The target was a transcriptional repressor from Terriglobia, possibly a single domain of the full protein, and the binder was a 123-residue nanobody.

Target sequence: MTKESFHVQSRNTRQKEAIRTAFLTEDRPLSPEETLNYAQEQVEGISIATIYRNISTLVEERWLTPVDIPGESTRYEVAGKGHHHHFRCNSCGKVFEMPGCGINGSNKPKLPRGFRATSHEFFLFGLCPSCK

Starting nanobody: QVQLQESGGGLVQAGGSLRLSCTASGRTSSIILMGWFRQAPGKEREFVATVVVKYDSTDYADSVKGRFTISRDNAKNTVYLQMNSLKPEDTAVYYCAADIEPTASSRRGFRYWGQGTQVTVSS

Structure prediction before any mutation:
């Protein structure tokens, strides 16, 4: 028996791997459009529809996590990272991962009497190093 | 919520054609992706075709490219699957599926599914 039939990847497999590579290499939340731009460098002719389908599958598999950005379309990032927050560049529109949680012990906001916070979301907006 | 209703399945000879329809109702404005999946007896459900609402961009499984065409009627919230040059291997239950914009608290792919419609291709 030969193994020759197993070392040639299908186009669908190459597309999914190109998409995963885009997320791993950029290591930041990407829009479907940004993902397309990176994946096209690896697989010629990949469509935005292929990007959407693969992102949907990767979210279902819990390989990607959606990132909610107020007033903007959803970005996606590699799943399994701990609690963290995001920075959006006002010039280029790229979203970046902020290391750690910006709200901790000594930096906790004051709450009105009797209120107990159970969660928070935190975004910073400004200029990235490339756009400053 | 979103409800999906398929129609158009049936029995057809190899080489023939069928057109499936799927009509969405409910909160249809939130739909970003619609498509078709199929499941043959004893096999896993597999992707067939999808359309991205925002771009009207389509994607197909390799096994159906050139034979199947997905299209959408925005005014009727309906997606169609035109199936030509049908083969016995296309025999399956065909499911319409839809997805909405995910959020961090709602991390699921294709969230809504129809009940399925049987397509049988005889040799």

Residues are numbered sequentially along each chain, not by an antibody scheme. The site on the target was largely helical, including E33, I48, A49, Y52, R53, S56, V59 and E60, and extended to strand residues P66 and Y76 and loop residues D68, S73 and T74. The nanobody's CDR1, CDR2 and framework faced the helices, while CDR3 reached across to the strands and loops. All structures and binding outcomes here were computed predictions, not experimental measurements. Each mutant was built on the running best and compared with it.

## Mutant 1: P102W

The CDR3 replacement P102W was strongly disfavored by the calculation. The original proline lay against target P66 and Y76, and its backbone formed a hydrogen bond with target T74. With tryptophan, no reliable complex could be modelled. The indole was probably too bulky for this position, and the starting design remained the running best.

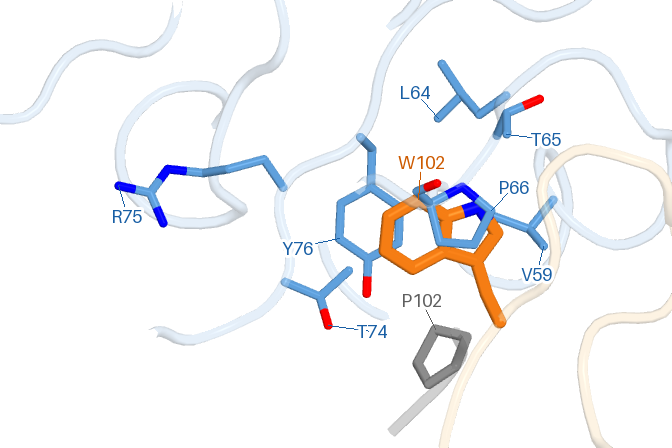
P102W near target P66, T74 and Y76, with the mutant laid onto the earlier pose (old side chain gray, new side chain orange, target residues blue). Only one of the repeated predictions is pictured each time, with dashes for its possible hydrogen bonds; the discussion ignores those that don't recur across predictions.

## Mutant 2: Y55H

Y55H, in CDR2, was predicted to be highly deleterious. The tyrosine had donated a hydrogen bond to target E33 while its ring rested on target I48 and Y52. The histidine mutant had no dependable binding mode. Although histidine can also form hydrogen bonds, it is shorter and more polar, and may have been unable to serve both roles.

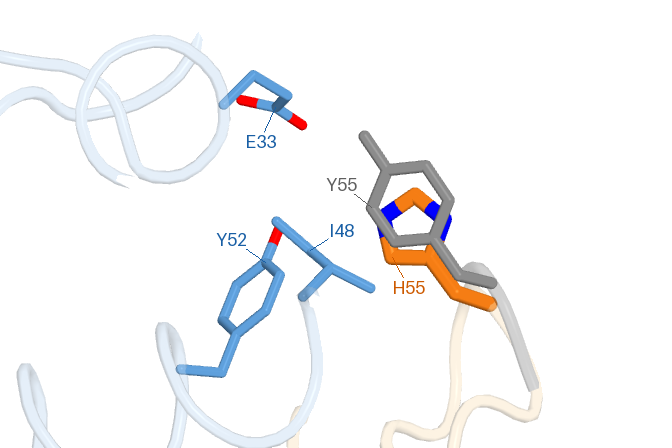
Y55H beside target E33, I48 and Y52.

## Mutant 3: P102I

The P102I mutant was predicted to bind far more weakly, and its placement on the target was uncertain. Isoleucine kept the nonpolar character of the proline that had touched target P66 and Y76, so hydrophobicity alone seemed insufficient. Branching at the β-carbon, close to the backbone that bonded to target T74, may have suited the loop poorly.

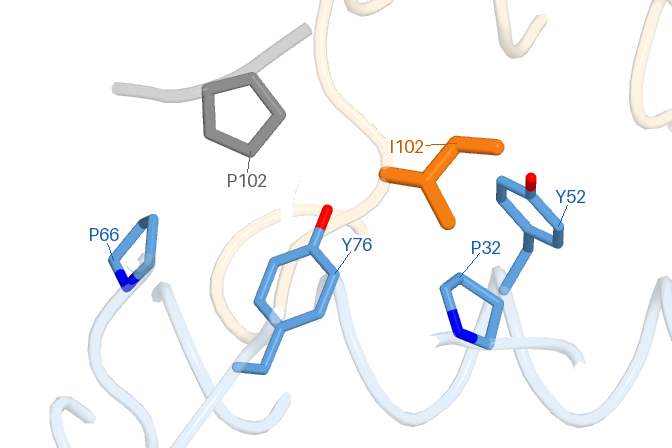
P102I, laid onto the earlier pose, near target Y52, P66 and Y76.

## Mutant 4: D99Q

The calculation favored D99Q, in CDR3. Both aspartate and glutamine formed a hydrogen bond with target S56, but glutamine did so with a longer, uncharged side chain. The backbone of nanobody F110 gained a hydrogen bond to target E60, while packing was lost between nanobody T50 and target R53 and between nanobody D59 and target T50. Keeping the bond to S56 while removing a negative charge near the helix that bears E60 may have helped. This mutant became the running best.

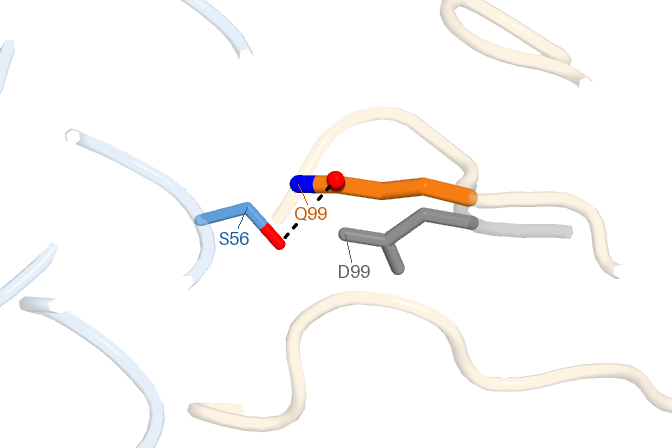
D99Q next to target S56.

## Mutant 5: F110V

F110V, also in CDR3, was predicted to be neutral. Phenylalanine had engaged target E60 through a backbone hydrogen bond, whereas valine made no persistent contact. Nanobody R111 meanwhile gained a hydrogen bond to target S56, which may have offset the loss. The aromatic ring appeared dispensable, and the replacement was not carried forward.

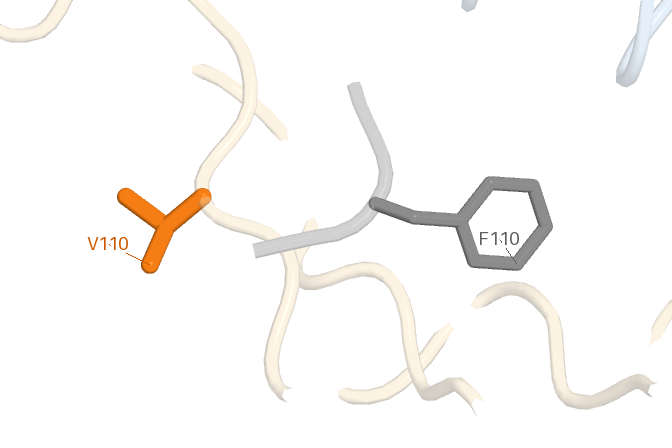
F110V, with the earlier nanobody laid onto the new pose and no target residue close enough to be drawn.

## Mutant 6: Y55F

Y55F was predicted to weaken binding. Phenylalanine still packed against target E33, I48 and Y52, but without a hydroxyl it could not form the hydrogen bond to E33. Elsewhere, nanobody D59 regained contact with target T50, and nanobody R107 came near the like-charged target R62. Together with Y55H, this suggested that the position needed both a full-sized ring and a donor at its tip. Tyrosine was retained.

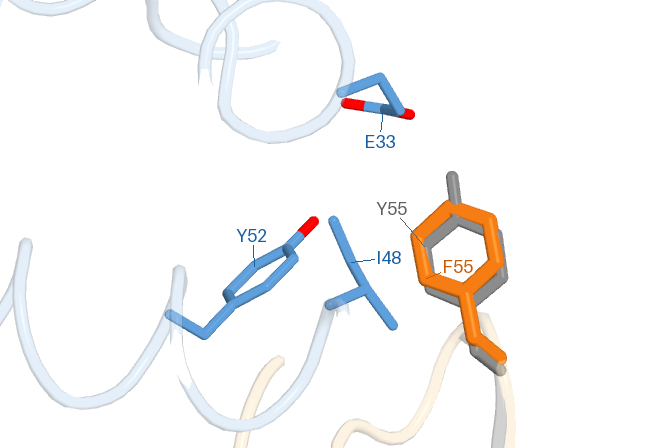
Y55F with target E33, I48 and Y52.

## Mutant 7: P102L/R107E

The CDR3 pair P102L/R107E was disfavored by the calculation. Leucine preserved the backbone hydrogen bond to target T74 and the contact with target P66, but not that with target Y76. Arginine 107 had rested on target T65, whereas glutamate found no lasting partner. Nanobody Y55 also lost its packing on target Y52, and nanobody F110 its bond to target E60. This mutant alone could not show which replacement was responsible, and neither was kept.

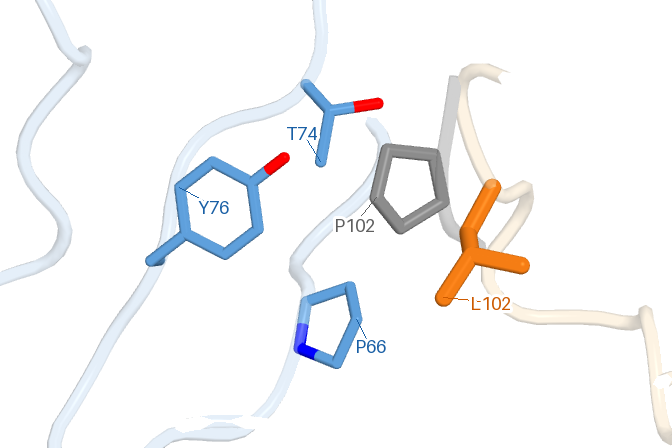
P102L among target P66, T74 and Y76.

## Mutant 8: P102L/R107T

P102L/R107T was predicted to bind more tightly. Leucine again kept the backbone bond to target T74, but now packed against target V59 and Y76. Threonine 107 lay on target V59 and P66, in place of the arginine's contact with target T65. The nanobody Y55 and F110 contacts lost in the preceding mutant were lost here too, so they did not explain the difference.

The two double mutants differed only at position 107, showing that the calculation preferred threonine to glutamate alongside L102. A small, uncharged side chain plausibly fitted the nonpolar patch better than a carboxylate. The contribution of leucine itself was not isolated. Both replacements joined D99Q in the running best.

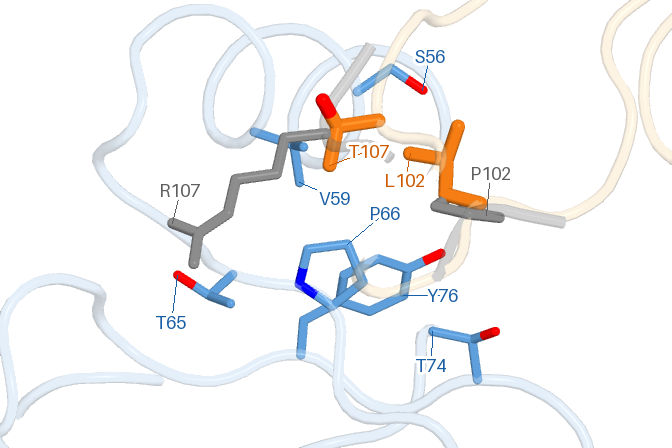
P102L/R107T with target V59, T65, P66, T74 and Y76.

## Mutant 9: I32V

In CDR1, I32V was predicted to be deleterious. Isoleucine had packed against the ring of target Y52, but valine, shorter by one carbon, made no consistent contact. The position apparently needed the extra reach, so isoleucine stayed.

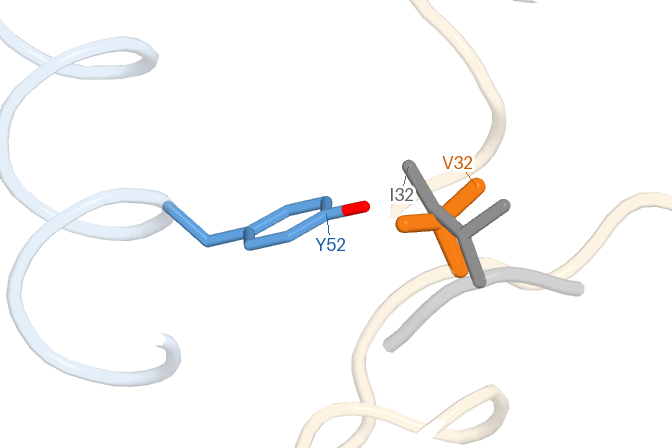
I32V beside target Y52.

## Mutant 10: L33D

Much weaker binding was predicted for L33D. This CDR1 leucine had also leaned on target Y52, and aspartate failed to maintain the contact. A carboxylate is costly to desolvate and offers an aromatic ring little nonpolar surface, which probably accounted for the penalty. A new contact between nanobody L102 and target P66 did not compensate, and the mutant was discarded.

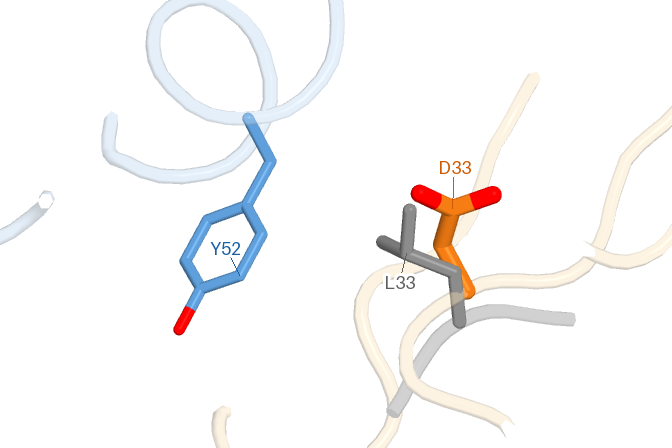
L33D beside target Y52.

## Mutant 11: Q99Y

Q99Y was strongly disfavored by the calculation. Tyrosine pressed against target S56 without the hydrogen bond that both aspartate and glutamine had made. Other contacts shifted as well: nanobody E101 lost its packing on target S73, nanobody G109 lost a backbone bond to target E60, and nanobody K65 approached the like-charged target R11. Nanobody F110 gained packing and R111 a salt bridge, both with target E60, but these were not enough. The rigid ring may have displaced CDR3, and glutamine was retained.

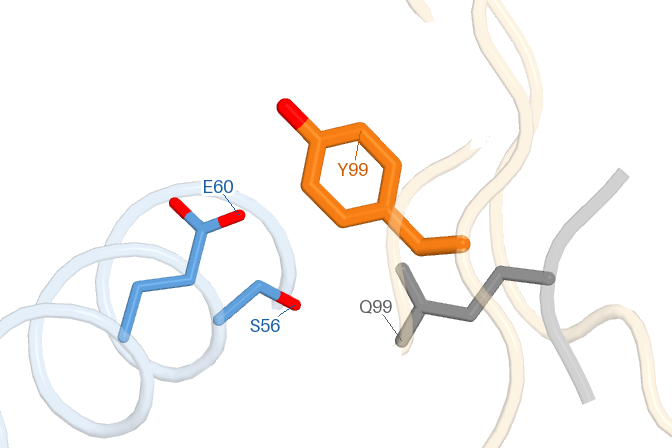
Q99Y near target S56 and E60.

## Mutant 12: E101S

The CDR3 replacement E101S was predicted to be severely deleterious. Glutamate had packed along target S73 and T74 and formed hydrogen bonds with both the backbone and the side chain of T74. The serine mutant could not be placed with confidence. Its short side chain probably could not reach this target loop, leaving CDR3 without an anchor.

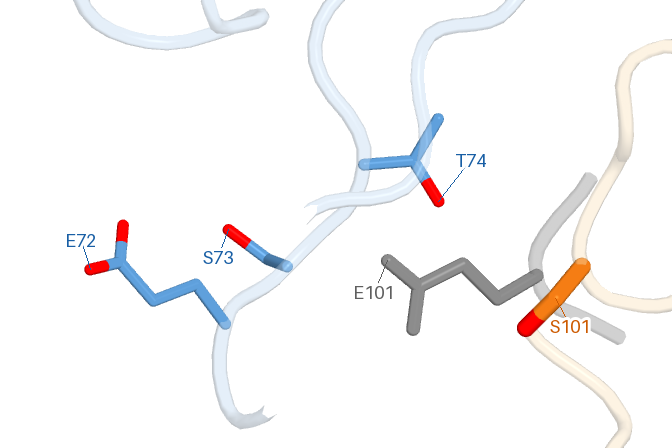
E101S facing target E72, S73 and T74.

## Mutant 13: L33M

L33M was predicted to be beneficial. Methionine packed against target Y52 just as leucine had, so the contacts alone did not explain the gain. Its longer, flexible side chain and polarizable sulfur may have fitted the ring more closely, consistent with the poor result for the short, charged aspartate. The replacement was added to the running best.

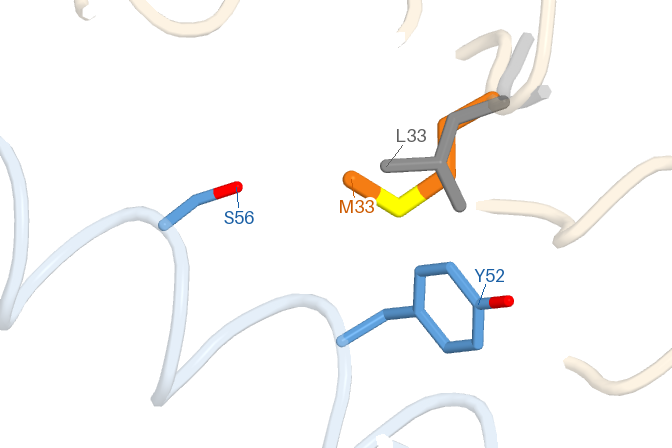
L33M with target Y52 and S56.

## Mutant 14: I100F/R108S

The calculation was essentially indifferent to I100F/R108S, in CDR3. Neither isoleucine nor phenylalanine at position 100 made sustained contact with the target, and both arginine and serine at 108 only grazed target E60. A hydrogen bond from nanobody D62 to target N12 disappeared without a clear net cost. Both positions seemed peripheral, although opposing effects could not be excluded. The running best was unchanged.

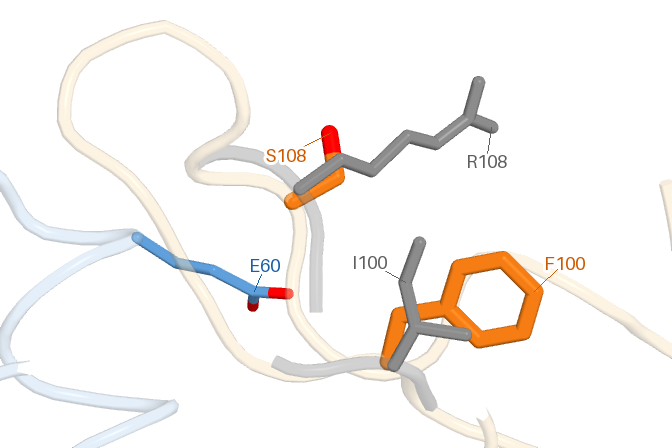
I100F/R108S, shown with target E60.

## Mutant 15: Y55V/D59G

The CDR2 double mutant Y55V/D59G was predicted to bind far more weakly and yielded no trustworthy complex. Valine lacked the ring and hydroxyl with which tyrosine had engaged target I48 and E33. Glycine removed the side chain that had packed on target A49 and R53 and formed a salt bridge with R53. Either loss could have been damaging, and their effects could not be separated.

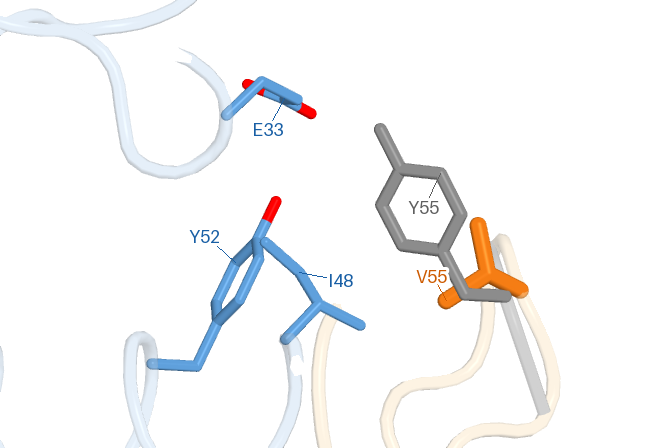
Y55V, laid onto the earlier pose, near target E33, I48 and Y52.

## Mutant 16: V52I/L102R

V52I/L102R was heavily disfavored by the calculation, again with no well-defined binding mode. In CDR2, valine had fitted against target A49 and Y52, where isoleucine may have been crowded. In CDR3, arginine brought a long, charged side chain to the position where leucine had packed on target V59 and Y76. That mismatch was a plausible cause, but neither replacement was tested alone.

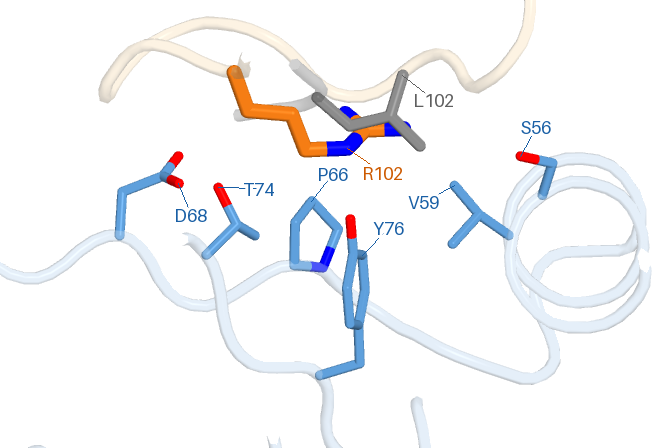
L102R among target V59, P66, D68, T74 and Y76.

## Mutant 17: D59L/E101H

A large loss of binding was predicted for D59L/E101H, and the modelled complex was unreliable. Leucine could not reproduce the salt bridge between nanobody D59 and target R53. Histidine differed in reach and charge from the glutamate that had bonded to target T74. The result agreed with the sensitivity seen in E101S, but did not establish how much each replacement cost.

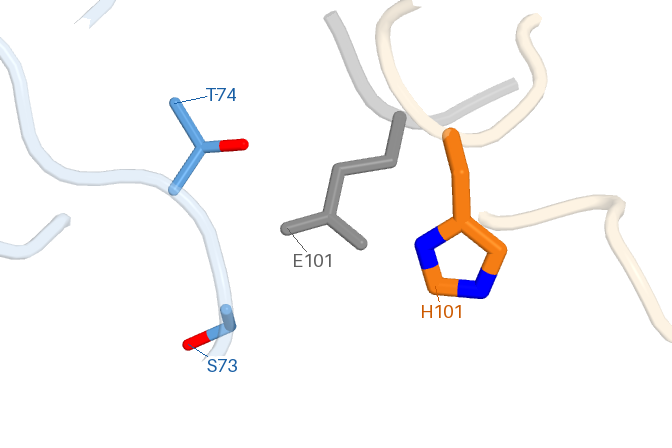
E101H, laid onto the earlier pose, beside target S73 and T74.

## The resulting design

The best design overall was L33M/D99Q/P102L/R107T. It was predicted to bind far more tightly than the starting nanobody, although its modelled interface was only moderately confident.

Final sequence: QVQLQESGGGLVQAGGSLRLSCTASGRTSSIIMMGWFRQAPGKEREFVATVVVKYDSTDYADSVKGRFTISRDNAKNTVYLQMNSLKPEDTAVYYCAAQIELTASSTRGFRYWGQGTQVTVSS

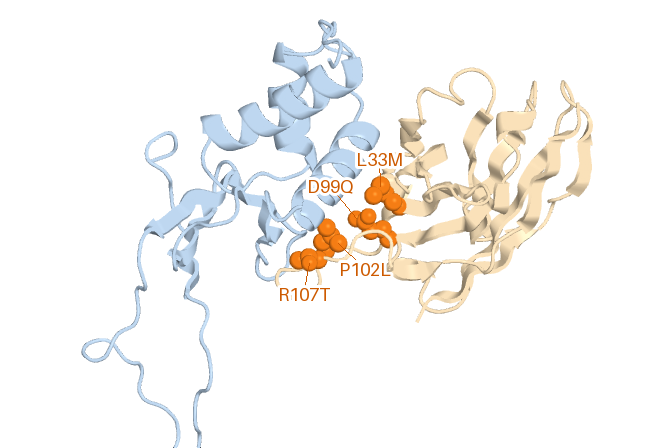
The whole final complex, with the target in pale blue, the nanobody in pale orange and the side chains that differ from the start as orange spheres.

On the helical face, the predictions favored nonpolar side chains with enough reach to cover target Y52: isoleucine at nanobody position 32 and methionine at 33, alongside the original V52. Beside target V59, P66 and Y76, they favored leucine at 102 combined with a small, uncharged threonine at 107.

Among the polar contacts, the predictions favored tyrosine at nanobody position 55 for target E33, glutamine at 99 for target S56, and glutamate at 101 for target T74. The salt bridge from nanobody D59 to target R53 also appeared worth preserving, though it was only tested in double mutants.

The changes to avoid, according to the calculation, were shortening nanobody residues 32 or 101, replacing Y55, placing an acid at 33 or 107, a bulky ring at 99 or 102, or isoleucine at 102. Positions 100, 108 and 110 tolerated the replacements tried, with no predicted gain.